Q: What is the target?

A: It is a solute-binding protein family 3/N-terminal domain-containing protein from Idiomarinaceae, and the sequence shown may be only one domain of it.

Target sequence: MLIAFWSAIAIGQAMQQVQAEDDPADIIWGVNTSPPFHISQGDYQGEGICDVLVDVMKQELPKLQQQIRQLPARRITLLMKRERNLCFPCLIKRSSYNAEFNYTDTTHSYPPHGIVAHANAAKKITDRYGNPVSFEALVQDNRFRFAQPIERRYGELQPLVEKHLIGKSHYRIVTGDNAHVNLMTMMLNHRVDYTVDYEMIKRFYEADQVNETDEQLVFLPIAEYQEKVIEGAIGCSNNDWGKRAAEHLNSAVERLQANARFQQALDQWLGEQRPKP

Q: What is being changed?

A: The binder, a 67-residue minibinder. Each variant alters the current lead, the best design so far, and replaces it only if predicted to bind better. The structures are modelled too, and every change in binding is a computational model's forecast, not an observation.

Starting binder, the first lead: MLDIDDPKLKDIYEVEVEDKRGRRREGVIFIYKDGSVNVELDDGDLLQYPSLEELKKDYKVYFLDDR

Q: What does the target's site look like?

A: It mixes greasy and charged surface. Target residues I76, F88, L91 and I92 offer nonpolar contacts to the binder's first residues. Arginines R74, R75, R82, R94 and R153 add positive charge, E100 and E151 are negative, and I150 and I173 form another nonpolar patch. In the starting model, binder D3, E14, D42 and D66 form salt bridges with target arginines.

## Variant 1: V28E + D66P

Q: Pick the right word for the V28E + D66P variant's predicted binding: stronger or weaker?

A: Weaker, so the current lead stays. On the binder's second strand, V28 packs against target R74 and R75; in a loop near the end, D66 pairs with R82. The model gives no reliable placement for either new side chain. Proline cannot replace aspartate's charge beside R82, which may contribute, but the two replacements are not separated.

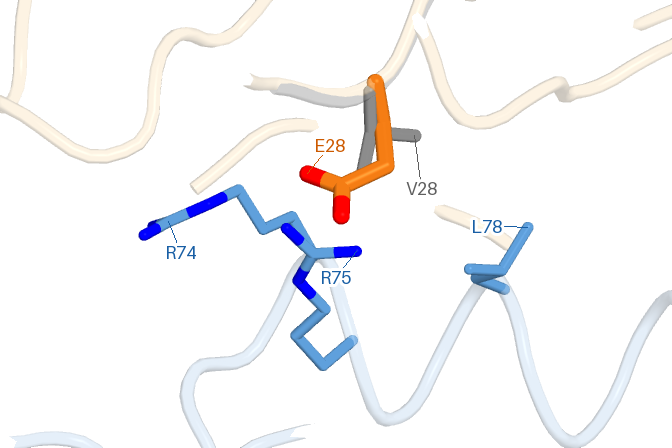
V28E laid onto the earlier design's pose, near target R74, R75 and L78; the old side chain is gray, the new one orange and the target's residues blue. The close-ups each come from a single predicted structure, whose polar contacts are dashed; a bond that most other predictions lack is treated as absent in the text.

## Variant 2: I4L + D5N + Y32K

Q: If the binder carried I4L + D5N + Y32K, would its predicted binding to the target get stronger?

A: No, it would weaken instead, and the lead is unchanged. Loop residue I4 sits among target T77, M80, L91 and F101, while its neighbor D5 touches R94 and F101 and hydrogen-bonds with Y103. Strand residue Y32 hydrogen-bonds with R153. The new contacts cannot be read with confidence. Lysine brings positive charge towards positive R153, a plausible drawback, though any of the three could be responsible.

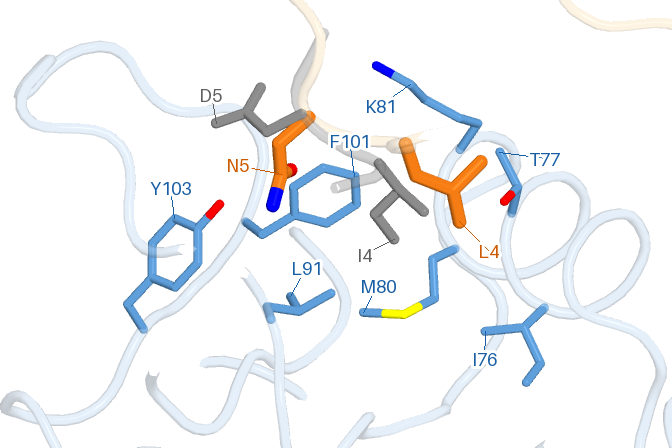
I4L and D5N laid onto the earlier design's pose, near target I76, T77, M80, K81, L91, F101 and Y103.

## Variant 3: D5N + D45N

Q: If D5N + D45N were made, would predicted binding to the target suffer?

A: Yes, binding would suffer, and the lead remains. D5 lies near both positive R94 and negative E100 on the target; D45, on the fourth strand, has no steady target contact. The variant's own contacts are unresolved. Asparagine removes the charge at position 5, which may cost attraction to R94, but D45N changes alongside it.

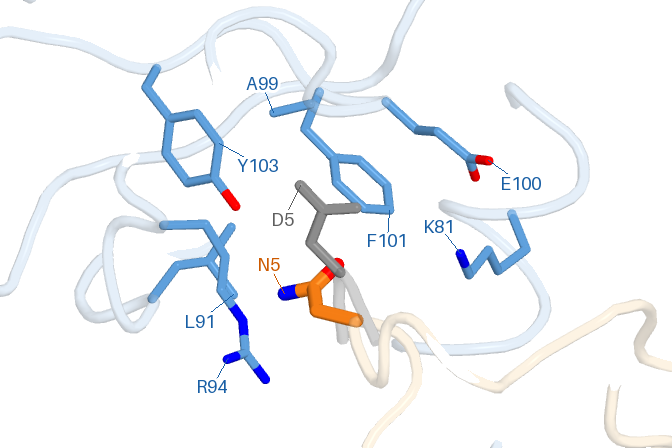
D5N laid onto the earlier design's pose, near target K81, L91, R94, A99, E100, F101 and Y103.

## Variant 4: E40Q

Q: Does E40Q leave the predicted binding affinity of the binder intact?

A: No, affinity drops, so this replacement is not kept. E40, on the third strand, packs against target R74 and I150. Glutamine is similar in size but uncharged, and its position in the complex is uncertain. The contacts do not settle why it does worse.

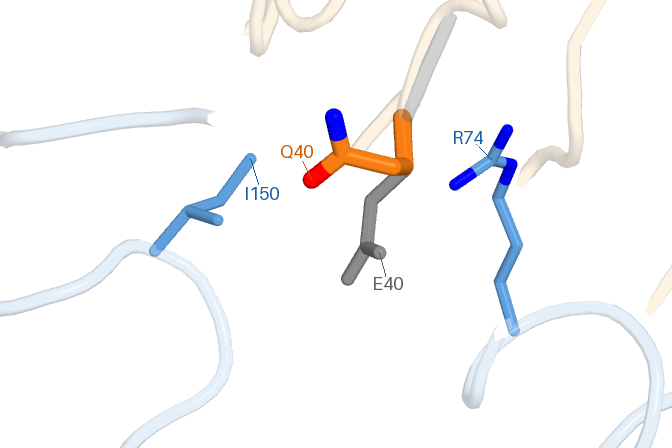
E40Q laid onto the earlier design's pose, near target R74 and I150.

## Variant 5: N38D

Q: Could you possibly give me your verdict on N38D: a help, a hindrance, or neither for predicted binding to the target?

A: A hindrance, and the lead holds. N38, also on the third strand, only grazes target R153. Aspartate adds a negative charge near that arginine, which might look favorable, yet the model cannot place it dependably. The known contacts leave the result unexplained.

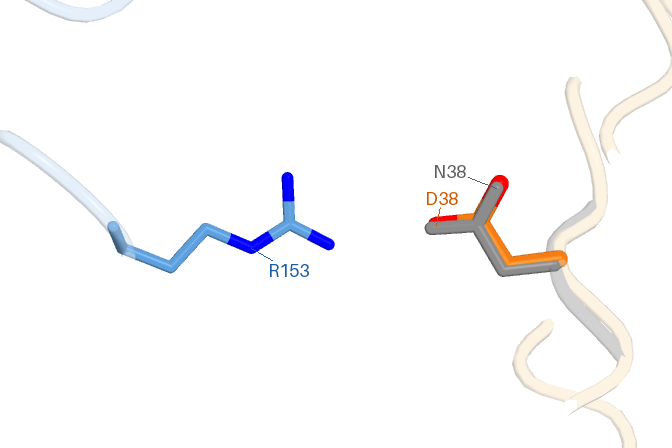
N38D laid onto the earlier design's pose, near target R153.

## Variant 6: L46F + R67K

Q: Pick the right word for the L46F + R67K variant's predicted binding: stronger or weaker?

A: Stronger, by a large margin, and this variant becomes the current lead. On the fourth strand, L46 packs against target I150 and I173; F46 keeps I150 but trades I173 for E151. At the binder's end, R67 lightly touches R84, and K67 lightly touches R82 instead. Y32 also gains packing against R153. Phenylalanine's larger surface may help, but the pair is untested separately, and these modest shifts hardly explain so large a gain.

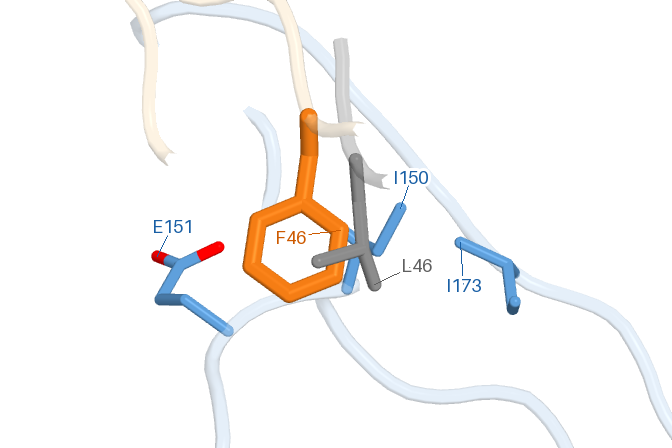
L46F, near target I150, E151 and I173.

## Variant 7: I4M + D5Y + D42L

Q: If the binder carried I4M + D5Y + D42L, would its predicted binding to the target get stronger?

A: No, it would weaken severely, and the lead stays. I4 fills a largely nonpolar spot, D5 lies near target R94, and loop residue D42 forms salt bridges with R74 and R75. No dependable contacts emerge for the replacements. Leucine cannot form D42's salt bridges, a likely cost, but the three effects cannot be divided.

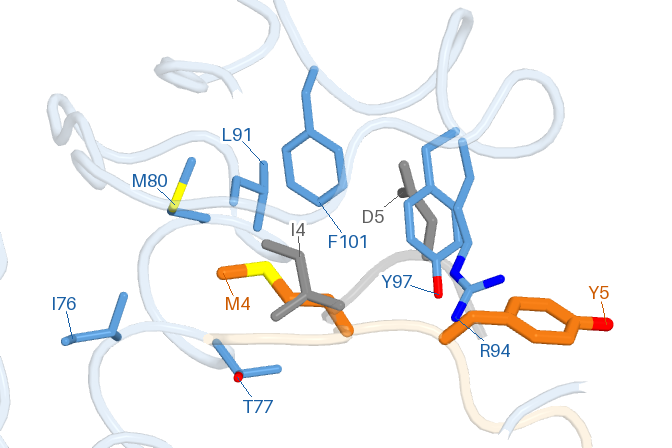
I4M and D5Y, near target I76, T77, M80, L91, R94, Y97 and F101.

## Variant 8: Y13F + F46L

Q: If Y13F + F46L were made, would predicted binding to the target suffer?

A: Yes, binding would suffer, so F46 remains in the lead. Y13, on the first strand, packs against target R82, whereas F13 makes only slight contact with L78 and R82. L46 keeps I150 but loses E151, and binder L2 loses L91. The thinner contact may explain the decline, without showing which replacement matters more.

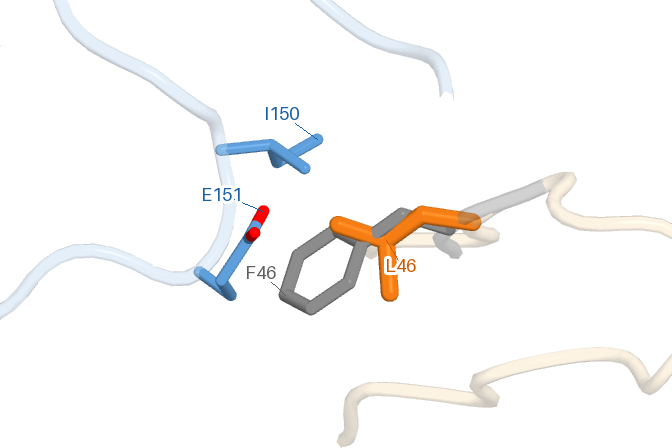
F46L, near target I150 and E151.

## Variant 9: E40Q

Q: Does E40Q, now tried on the newer lead, leave the predicted binding affinity intact?

A: No, affinity drops sharply, and E40 is retained. Here E40 packs against target R74 alone, without I150. Q40 again lacks the charge, and again its contacts are unclear, so the size of the loss has no firm explanation.

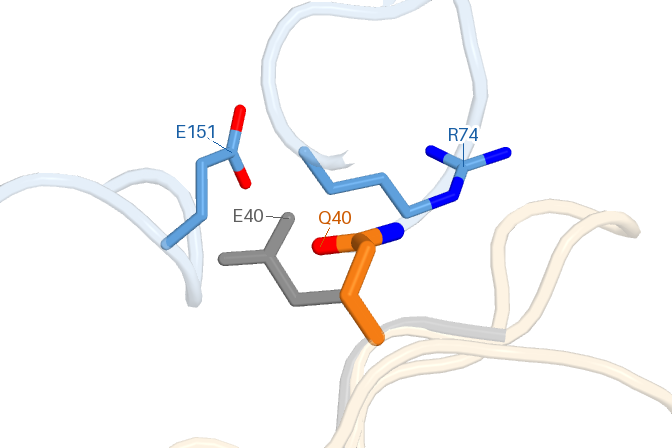
E40Q laid onto the earlier design's pose, near target R74 and E151.

## Variant 10: L2K

Q: Could you possibly give me your verdict on L2K: a help, a hindrance, or neither for predicted binding to the target?

A: A hindrance, and a large one; the lead stands. L2 packs against target I76, F88 and L91, while its backbone hydrogen-bonds with the backbone of C90 and I92. Lysine has no confident placement there. A charged side chain probably suits this greasy pocket poorly, and as a single replacement this is a clear test.

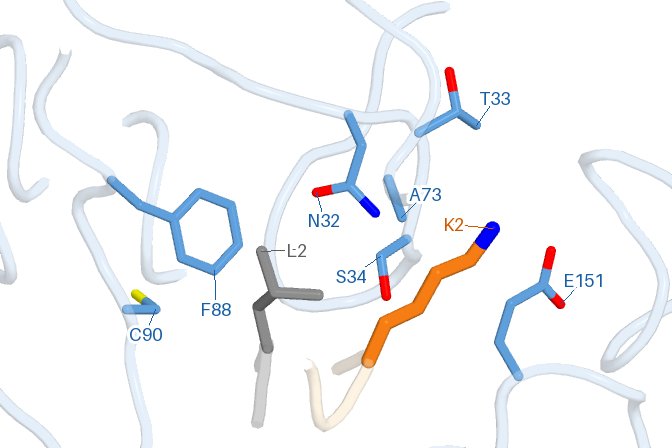
L2K, near target N32, T33, S34, A73, F88, C90 and E151.

## Variant 11: I4L

Q: Pick the right word for the I4L variant's predicted binding: stronger or weaker?

A: Stronger, and L4 enters the current lead. Both side chains pack against target T77, M80, L91 and F101, and the backbone hydrogen bond to K81 persists. Elsewhere, L9, F30 and G44 gain contacts while L2, D5 and Y32 lose some. Leucine clearly suits this nonpolar spot, but the contacts do not show why it beats isoleucine.

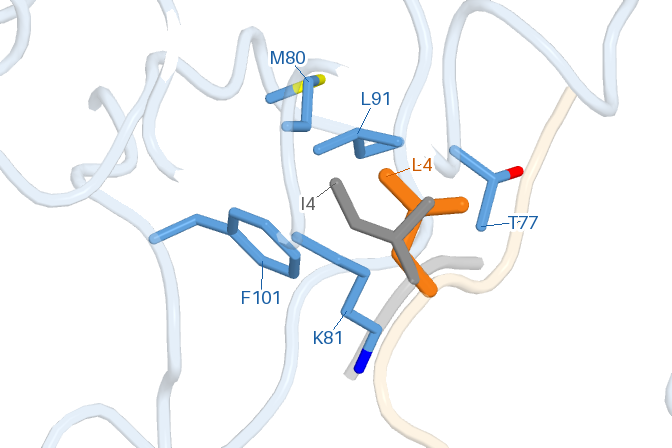
I4L, near target T77, M80, K81, L91 and F101.

## Variant 12: E40I + F46L

Q: If the binder carried E40I + F46L, would its predicted binding to the target get stronger?

A: Yes, it would get stronger, and both replacements join the lead. I40 keeps E40's contacts with target R74 and I150 and adds E151. L46 keeps I150 and I173 but gives up T175. D6 gains R153 and Y13 gains R82. Isoleucine's nonpolar side chain may suit I150, though the benefit belongs to the pair.

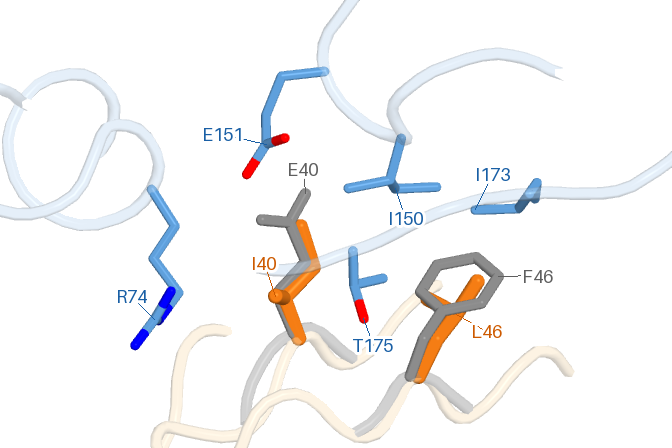
F46L and E40I, near target R74, I150, E151, I173 and T175.

## Variant 13: I40Q

Q: If I40Q were made, would predicted binding to the target suffer?

A: Yes, binding would suffer badly, and I40 stays in the lead. Q40 holds on to target R74 but loses I150 and E151; D5's new contact with Y97 does not make up for it. Losing nonpolar contact with I150 is a reasonable explanation.

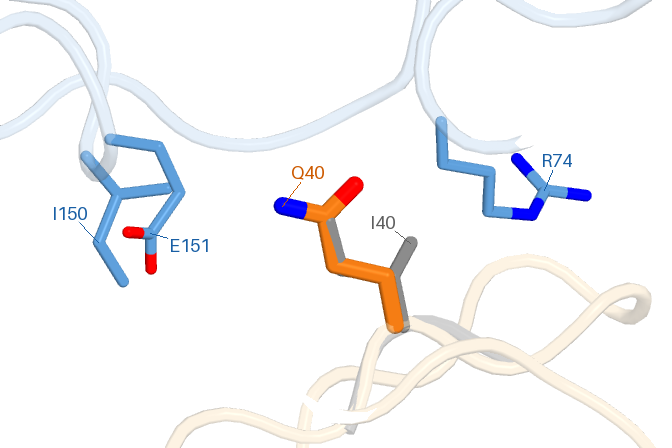
I40Q, near target R74, I150 and E151.

## Variant 14: D5E + I40Q + K67R

Q: Does D5E + I40Q + K67R leave the predicted binding affinity of the binder intact?

A: No, affinity actually increases, and all three replacements enter the lead. D5 packs against target R94, with a backbone hydrogen bond to R153. E5 instead packs against A99, E100, F101 and Y103, and hydrogen-bonds with Y103 and the backbone of E100. Q40 keeps R74 and I150 but loses E151; R67 sits near like-charged R82. Glutamate's extra length may help it engage this loop, but the gain belongs to the trio.

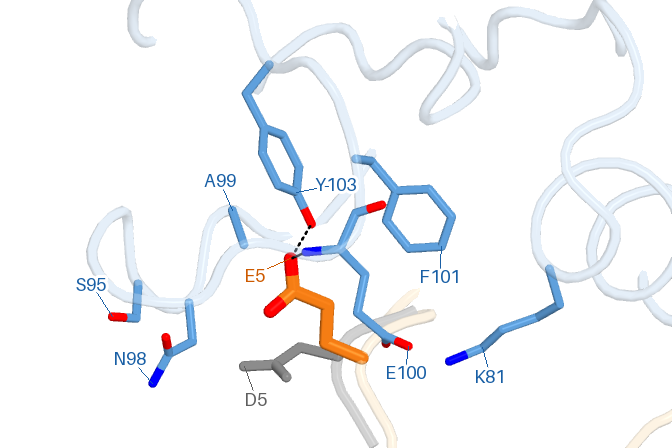
D5E, near target K81, S95, N98, A99, E100, F101 and Y103.

## The final design

Q: Which design is best overall?

A: The last lead, predicted to bind far better than the start. It differs from the start by I4L, D5E and E40Q; positions 46 and 67 have returned to their original residues.

Final binder sequence: MLDLEDPKLKDIYEVEVEDKRGRRREGVIFIYKDGSVNVQLDDGDLLQYPSLEELKKDYKVYFLDDR

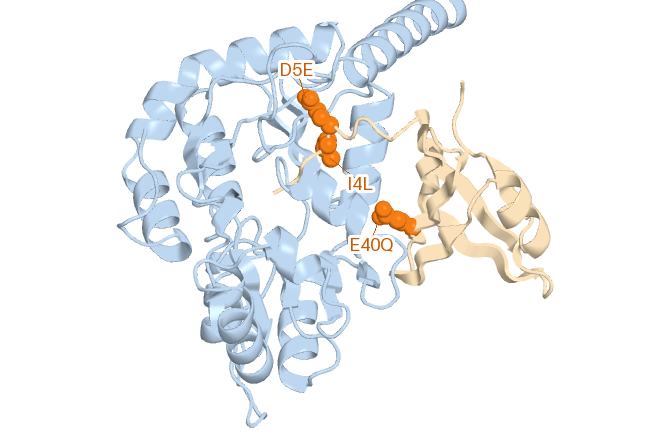
The whole final complex, with the target pale blue, the binder pale orange and the side chains that differ from the start as orange spheres.

Q: What does this target want from a binder?

A: The predictions favor a nonpolar start to the chain: M1, L2 and L4 cover the greasy surface around target I76, F88, L91, I92 and F101. Lysine at position 2 is best avoided, and leucine is preferred to isoleucine at position 4. Acidic residues suit the arginines: D3 pairs with R94, D6 with R153, E14 with R75, D42 with R74 and R75, and D65 with R82. Most of these pairings were never tested by replacement.

At position 5, the favored choice is glutamate, which keeps the acid and adds length; asparagine and tyrosine appear only in weaker combinations. Position 46 wants a nonpolar side chain near I150, but whether leucine or phenylalanine is better depends on its companions. Position 40 is the least settled: glutamine alone is unfavorable in three different leads, yet it belongs to the best design alongside E5 and R67. That favors testing position 40 again whenever its surroundings change.